The target was an RpiB/LacA/LacB family sugar-phosphate isomerase from Levilactobacillus zymae.

Target sequence: MLKVIVGADRLGAELKDQVRRHLLAQGIIVQDVTPDNEFDYFRAGYEVGRGVVSGEFKRGFIFGSTGMGESIVANKYAGVYCALCESTKSARLARELNNANVLALGSRLVTPDLANEMVDLFMTTPFNQGAAEDPSLDVNFKHAQATERQIVAEQQKNSTN

Starting nanobody, numbered sequentially along the chain: EVQLQASGGGLVQAGGSLRLSCAASGRTSNIAIMAWFRQAPGKEREFVTAIFWSTGSTSYTDSVKGRFTISRDNAKNTVYLEMNSLKPEDTAVYYCATAKLEFDIATPRPSSYKYWGQGTQVTVSS

Modelled complex:
């Protein structure tokens, strides 16, 4: 059974709950890491990012007034590729081109209906759907992951010095 | 399990119109995407159009854009394909298919769909 992780700050909480209901109605298990709607964007970004980087959740969704703070925090995790999107096209392309695994949405930027469309596309769109026709996307993603590993190693080396 | 019944096919002259129906029964709560594919003799099944069940979002293969319209009636668990300005190259058996919401569904690929209808013949004469 499919499962996803969601979280929101206070200002994104209603949009999160509308998307959560949309996913539940489709038989998706939804882990809500901010169920009381009293969390800030630091906690929402941290908890969703942690759930994705651990490998427990393949996809996560973070909601704020704009989603920008959430995306910044979640992207501090190596292995999290969070895309802040405002359209169905950008949500789809984040999957197709960049293998994004977390979608950030802003309640000031998208309606609940648009959010539900974006979420469905983010759930279903494969990375490099035309991969048989453009293998460079796979190669580029692997290079990005190698670059990420280099950055992590450099940061660890600096902290021990 | 989902069972699909496609109907509405027939013989029509070029420039004409047809409306196909695909009625779903069984565990219809598993339906997230409904699609139409078609297969001409000697060719592989090809994607025509799809609709997301809950949001109504649609996609179309380029050759049918502006001529075909997919729609849904959630109360009847049915999708429709309105085919206008039909051409002889639209002649095929038309199949409806369903997928549940899953990660990384290649919507135009037949392998993404678990349940298929028997198909309905559409023949467009010149």
């Amino acid at each position: 059974m499919l499962k996803v992780i969601v979280g929101a700050d206070r200002l994104g909480a209603e949009l999160k709950d509308q998307v959560r209901r949309h996913l539940l109605a489709q038989g998706i298990i939804v882990q809500d890491v901010t169920p009381d709607n009293e969390f800030d964007y630091f906690r929402a970004g941290y908890e969703v990012g942690r759930g994705v980087v651990s490998g427990e959740f393949k996809r996560g969704f973070i909601f704020g007034s704009t989603g920008m703070g959430e995306s910044i925090v979640a992207n501090k995790y190596a292995g999290v590729y969070c895309a802040l999107c405002e359209s169905t096209k950008s949500a789809r392309l984040a999957r197709e081109l960049n293998n994004a695994n977390v979608l950030a949405l802003g309640s000031r930027l998208v309606t609940p209906d648009l959010a539900n469309e974006m979420v469905d596309l983010f759930m279903t769109t494969p990375f490099n759907q035309g991969a048989a026709e453009d293998p460079s996307l796979d190669v580029n993603f692997k290079h990005a992951q190698a670059t990420e590993r280099q950055i992590v190693a450099e940061q660890q080396k600096n902290s021990t010095n | 399990e989902v069972q699909l019944q496609a109907s509405g096919g027939g013989l029509v002259q070029a420039g004409g119109s047809l409306r196909l129906s695909c009625a779903a029964s069984g565990r219809t709560s598993n339906i997230a995407i409904m699609a139409w594919f078609r297969q001409a003799p000697g060719k592989e099944r090809e994607f025509v159009t799809a609709i997301f069940w809950s949001t109504g979002s649609t996609s179309y293969t380029d050759s049918v854009k502006g001529r075909f319209t997919i729609s849904r009636d959630n109360a009847k668990n049915t999708v429709y394909l309105e085919m206008n300005s039909l051409k002889p190259e639209d002649t095929a058996v038309y199949y409806c298919a369903t997928a549940k919401l899953e990660f990384d569904i290649a919507t135009p690929r037949p392998s993404s769909y678990k349940y298929w209808g028997q198909g309905t013949q559409v023949t467009v004469s010149s």

All structures and effects on binding described here were computed, and none was measured.

## Variant 1

With N30→S, L101→M, F103→L and T107→I in the binder, predicted affinity rose sharply, making this the best design so far. In CDR3, L103 kept the phenylalanine's contacts with target L2, K58, R59 and M123 but no longer reached V4. Flexible M101 stayed against target I28 and T124, trading Q26 and M123 for D120. I107 only grazed the target, and S30 in CDR1 had no lasting contact.

The binder also lost S54's hydrogen bond to target D120, along with D104's salt bridge to K58 and backbone bond to T124. The aliphatic side chains may have fitted better, but the contacts did not explain so large a gain.

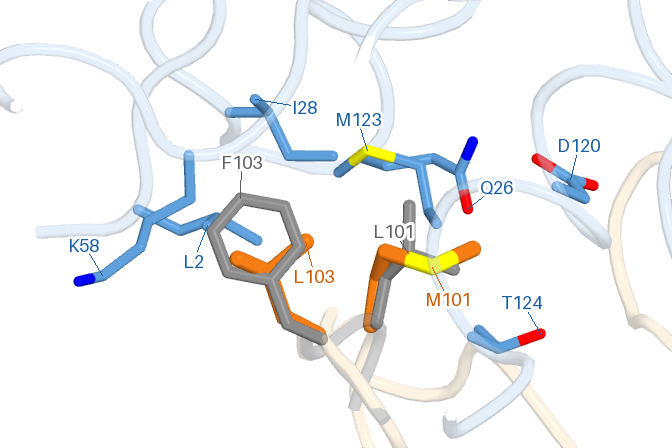
F103→L and L101→M near target L2, I28, K58, M123 and T124, with old side chains gray, new ones orange and target residues blue. Each close-up shows one of several predicted models, with close polar atoms joined by dashes; some don't hold up in repeat predictions, and the text doesn't count them.

## Variant 2

The T55→R, T58→A and A106→N variant's predicted affinity sank far below that of the best design so far. In CDR2, T55 had rested against target N116 and E117, whereas R55 formed a salt bridge with D113. Binder position 58 stayed off the interface, and N106 brushed target Q129 where alanine had brushed P126. An exposed charge pair often gains little over contact with water, and this one may not have repaid the lost packing.

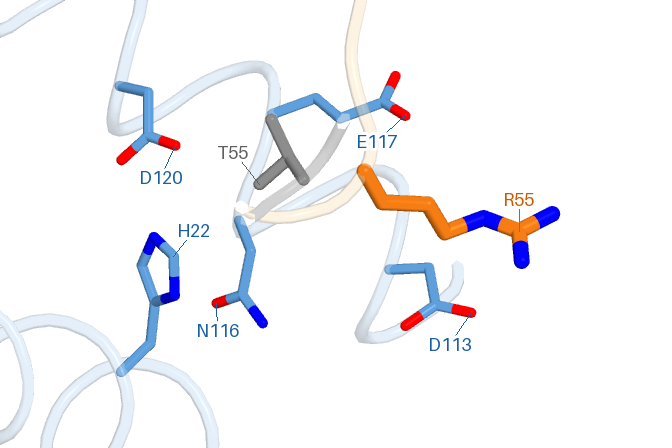
T55→R with target D113, N116, E117 and D120.

## Variant 3

Compared with the best design so far, I33→V, F52→L and S57→A produced much looser predicted binding, and the binder could not be placed reliably. Its F52 ring had covered target D120, L121 and T124, S57 had hydrogen-bonded to E117, and I33 had just reached T124. Leucine offers less flat surface and alanine has no hydroxyl, so CDR2 may have lost both packing and a polar contact.

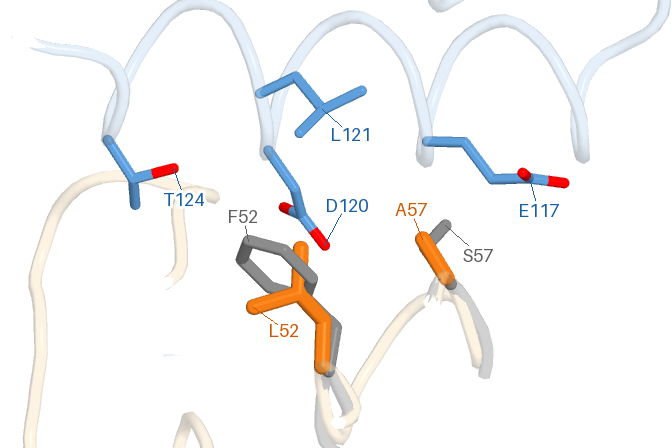
F52→L and S57→A laid onto the earlier design's pose, near target E117, D120, L121 and T124.

## Variant 4

When M101→S, D104→Q and I105→S went into CDR3, predicted affinity fell steeply and no dependable pose emerged. Binder D104 had formed salt bridges with target R59 and R95, which neutral glutamine cannot do. M101 had lain against target I28, D120 and T124, and I105 against T124, so the serines removed much of the loop's nonpolar contact surface. Either kind of loss could have been responsible.

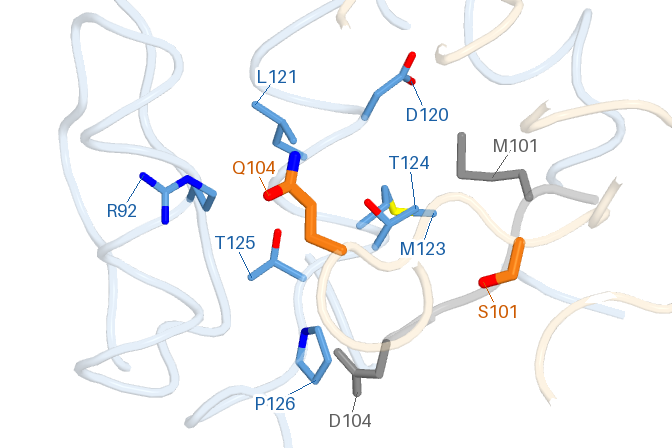
D104→Q and M101→S laid onto the earlier design's pose, near target D120, M123, T124 and P126.

## Variant 5

The S54→T, T55→Q and M101→F variant was predicted to bind less tightly than the best design so far. Binder position 54 switched its hydrogen bond from target H22 to D120, and Q55 also bonded to D120 while leaving N116. F101 kept methionine's partners and added target Q26 and M123. These richer contacts did not account for the decline, though a rigid ring may have suited the site less than a flexible chain.

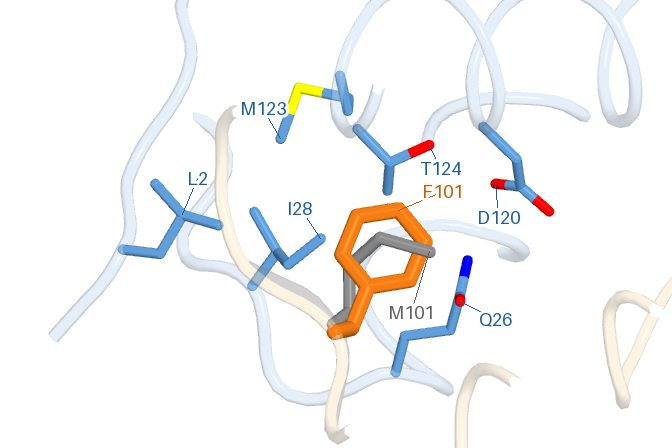
M101→F among target Q26, I28, D120, M123 and T124.

## Variant 6

Against the best design so far, F52→Q, S57→N and L103→F gave far weaker predicted binding and left the pose uncertain. Glutamine replaced the binder's ring over target D120, L121 and T124 with a polar amide, and asparagine altered the side chain that had bonded to E117. The starting design had docked with F103, which suggested that the CDR2 mutations contributed to the loss of the pose.

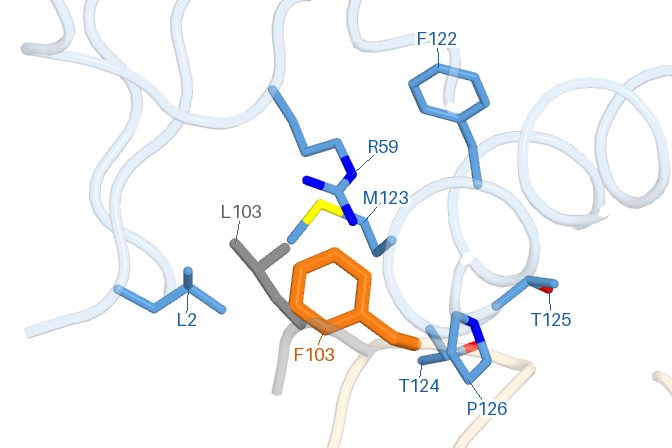
L103→F laid onto the earlier design's pose, near target L2, R59 and M123.

## Variant 7

With I31→R, S54→A and T58→A added, predicted affinity rose, and this became the best design so far. In CDR1, R31 reached target G27, where isoleucine had made no lasting contact. A54 gave up serine's hydrogen bond to target H22 and sat lightly by A25 and Q26, while A58 remained clear of the target.

CDR2 changed partners as well: F52 left target L121 and T124 for Q26, and T55 left N116 for H22 and Q26. Arginine's reach and a small side chain at 54 may have favored this seating against the end of the H22–Q26 helix.

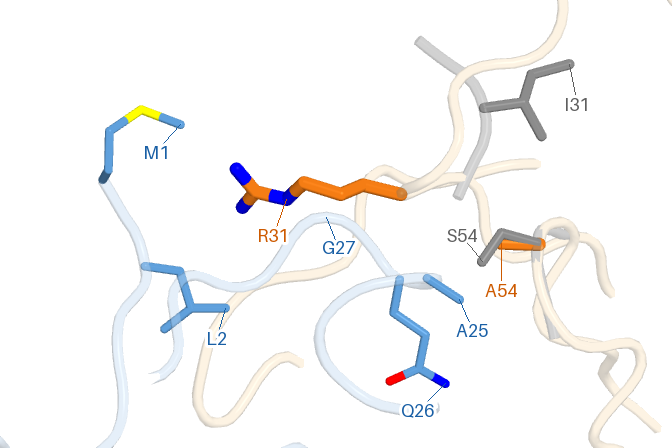
S54→A and I31→R near target A25, Q26 and G27, with the old binder laid onto the new pose.

## Variant 8

The F52→E, S57→H and L103→V variant's computed affinity dropped far below that of the best design so far, with no trustworthy pose. Binder F52 had contacted target Q26 and D120, so glutamate probably brought like charges together. The shorter valine may not have spanned L103's site between target L2, K58, R59 and M123. Histidine added bulk where S57 had only skimmed target H22 and D120.

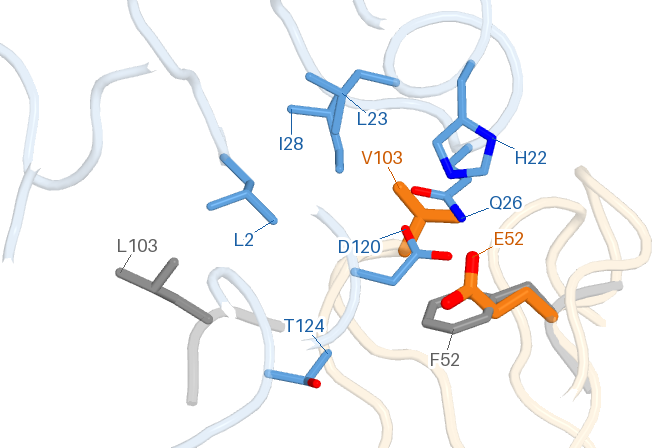
L103→V and F52→E laid onto the earlier design's pose, near target L2, H22, Q26 and D120.

## Variant 9

Relative to the best design so far, S57→P, L103→W, D104→E and I107→V produced much looser predicted binding and no clear placement. Tryptophan may have overfilled the leucine's site beside target L2 and M123. Glutamate kept D104's charge but lengthened the side chain that had paired with target R59 and R95. Proline constrained the CDR2 backbone, and valine trimmed a residue that had rested on target T124. These effects could not be separated.

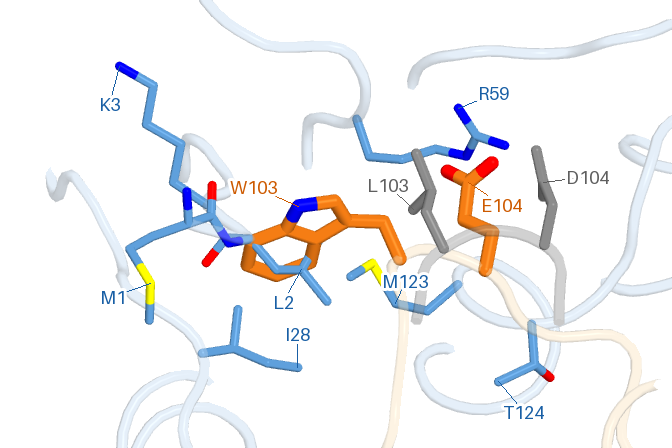
D104→E and L103→W laid onto the earlier design's pose, near target L2, R59, M123 and T124.

## Variant 10

When S30→E, T55→R, L103→F and I105→L were introduced, predicted affinity fell heavily. Binder F103 regained target V4, but L105 kept only its backbone bond to T124 and lost isoleucine's packing there. R55 retained target H22 but not Q26, and E30 was as peripheral as serine. Binder R31 and M101 also came away from target G27 and L2, respectively. The larger ring and altered branching at 105 may have unsettled CDR3.

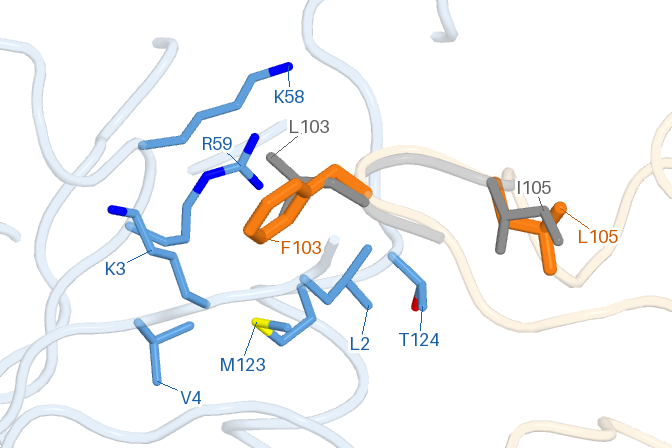
L103→F and I105→L with target L2, V4, K58, R59, M123 and T124.

## Variant 11

The A54→S, T55→S, L103→Q and R109→S variant was predicted to sit well below the best design so far, by a large margin, and its pose shifted. Polar Q103 lost leucine's contact with target M123, and S109 lost arginine's packing and hydrogen bond to the backbone of target Q129. Binder S55 left target H22 and Q26 for E117 and a hydrogen bond to D120, while S54 touched only lightly. The new bond apparently did not offset the losses in CDR3.

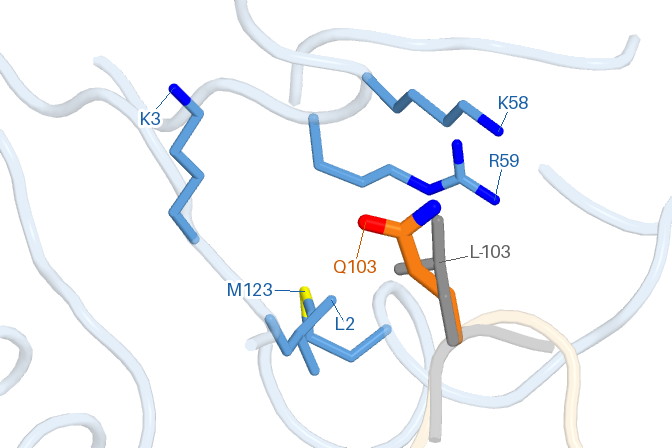
L103→Q near target L2, K58, R59 and M123.

## Variant 12

Compared with the best design so far, R31→A, L103→F and D104→L gave far looser predicted binding, without a credible pose. Alanine lacked the reach that had brought binder R31 to target G27. Leucine removed the charge that had paired with target R59 and R95. Since other designs had docked with F103 or without R31, the missing aspartate was the likeliest cause, though it was not changed alone.

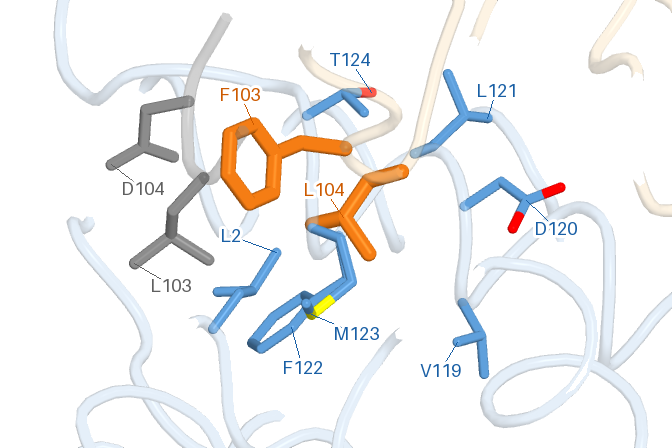
L103→F and D104→L laid onto the earlier design's pose, near target L2, M123 and T124.

## Variant 13

With S30→N, M101→R and P110→S in the binder, predicted affinity fell a long way. M101 had nestled against target L2 and M123, whereas R101 made a hydrogen bond to Q26 instead, suggesting that this nonpolar patch disfavored a charge. N30 lost serine's faint contact with target A25–G27, and position 110 stayed off the interface. Binder R31 and D104 also lost their packing against target G27 and T125, respectively.

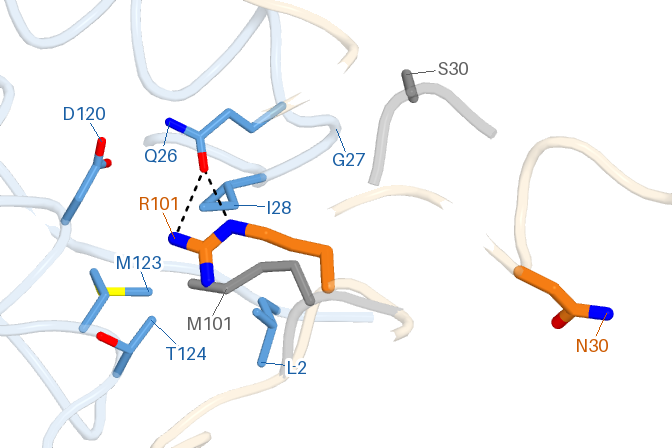
M101→R and S30→N near target L2, Q26, G27 and M123.

## Variant 14

The R31→Y, F52→L, L103→T and R109→Y variant's predicted affinity sank far beneath that of the best design so far, and its pose was unresolved. Tyrosines replaced the flexible binder arginines that had reached target G27 and Q129. The ring against target Q26 and D120 was gone, and small, polar threonine faced L2 and M123. Several contact points were probably weakened at once.

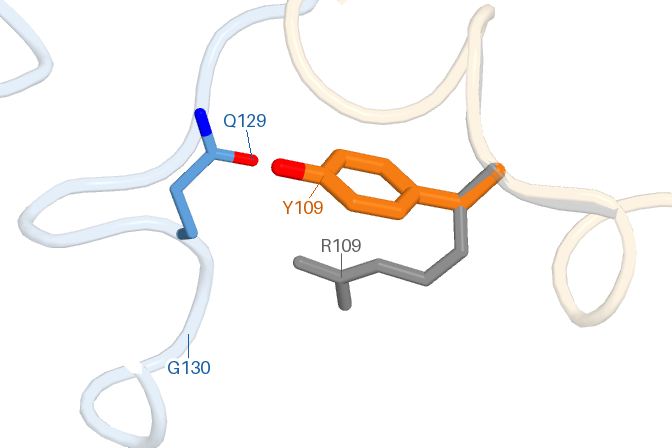
R109→Y laid onto the earlier design's pose, beside target Q129 and G130.

## Variant 15

Against the best design so far, T55→R, E102→S and P108→S produced tighter predicted binding, and the mutations were kept. Binder R55 lay along target H22 and A25, while A54 settled against A25 and Q26 and F52 moved from Q26 back to T124. S102, like the glutamate before it, only grazed the target, and position 108 had no stable contact with either residue.

T55→R had also appeared in variants 2 and 10, both predicted to be much worse, so its value may have depended on its neighbors. The gain could equally have come from the serines changing CDR3's charge or flexibility.

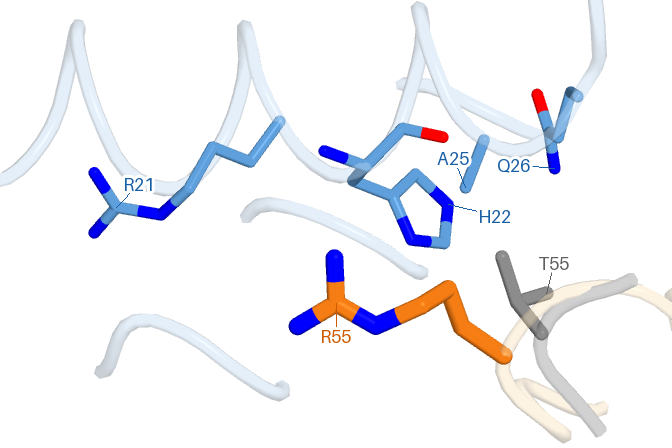
T55→R beside target R21, H22, A25 and Q26.

## The resulting design

Variant 15 was the best overall, with a confidently modelled interface and much higher predicted affinity than the starting nanobody. It carried N30→S, I31→R, S54→A, T55→R, T58→A, L101→M, E102→S, F103→L, T107→I and P108→S.

Final sequence: EVQLQASGGGLVQAGGSLRLSCAASGRTSSRAIMAWFRQAPGKEREFVTAIFWARGSASYTDSVKGRFTISRDNAKNTVYLEMNSLKPEDTAVYYCATAKMSLDIAISRPSSYKYWGQGTQVTVSS

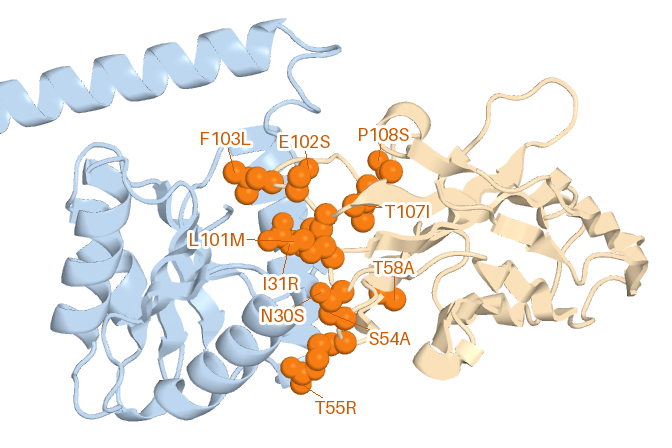
The whole final complex, with the target pale blue, the binder pale orange and side chains that differ from the start as orange spheres.

## What the predictions favored

Mutations always came in groups, so each preference is an inference. The predictions favored a CDR3 with medium-sized nonpolar side chains around a short acidic one. Binder M101 met target Q26, I28, M123 and T124, L103 sat among L2, K58, R59 and M123, and D104 paired with R59 and R95. The binder's backbone at 104–106 hydrogen-bonded to target M123 and T124, with I105 and I107 against T124 and A106 against P126.

Around this core, the predictions favored an aromatic F52 over target D120 and T124, a small A54 beside A25 and Q26, and S57 to hydrogen-bond with D120. Long arginines at binder 31 and 109 reached the backbone of target G27 and Q129, while R55 was favored only in the last combination.

Every variant that replaced binder F52, S57, M101, L103, D104, I105 or R109 was predicted to bind worse. The changes to avoid were losing the ring at 52, neutralizing or lengthening D104, and putting polar or bulky aromatic residues at 101 or 103. Added hydrogen bonds and salt bridges were no reliable sign of better predicted binding when packing was lost alongside them.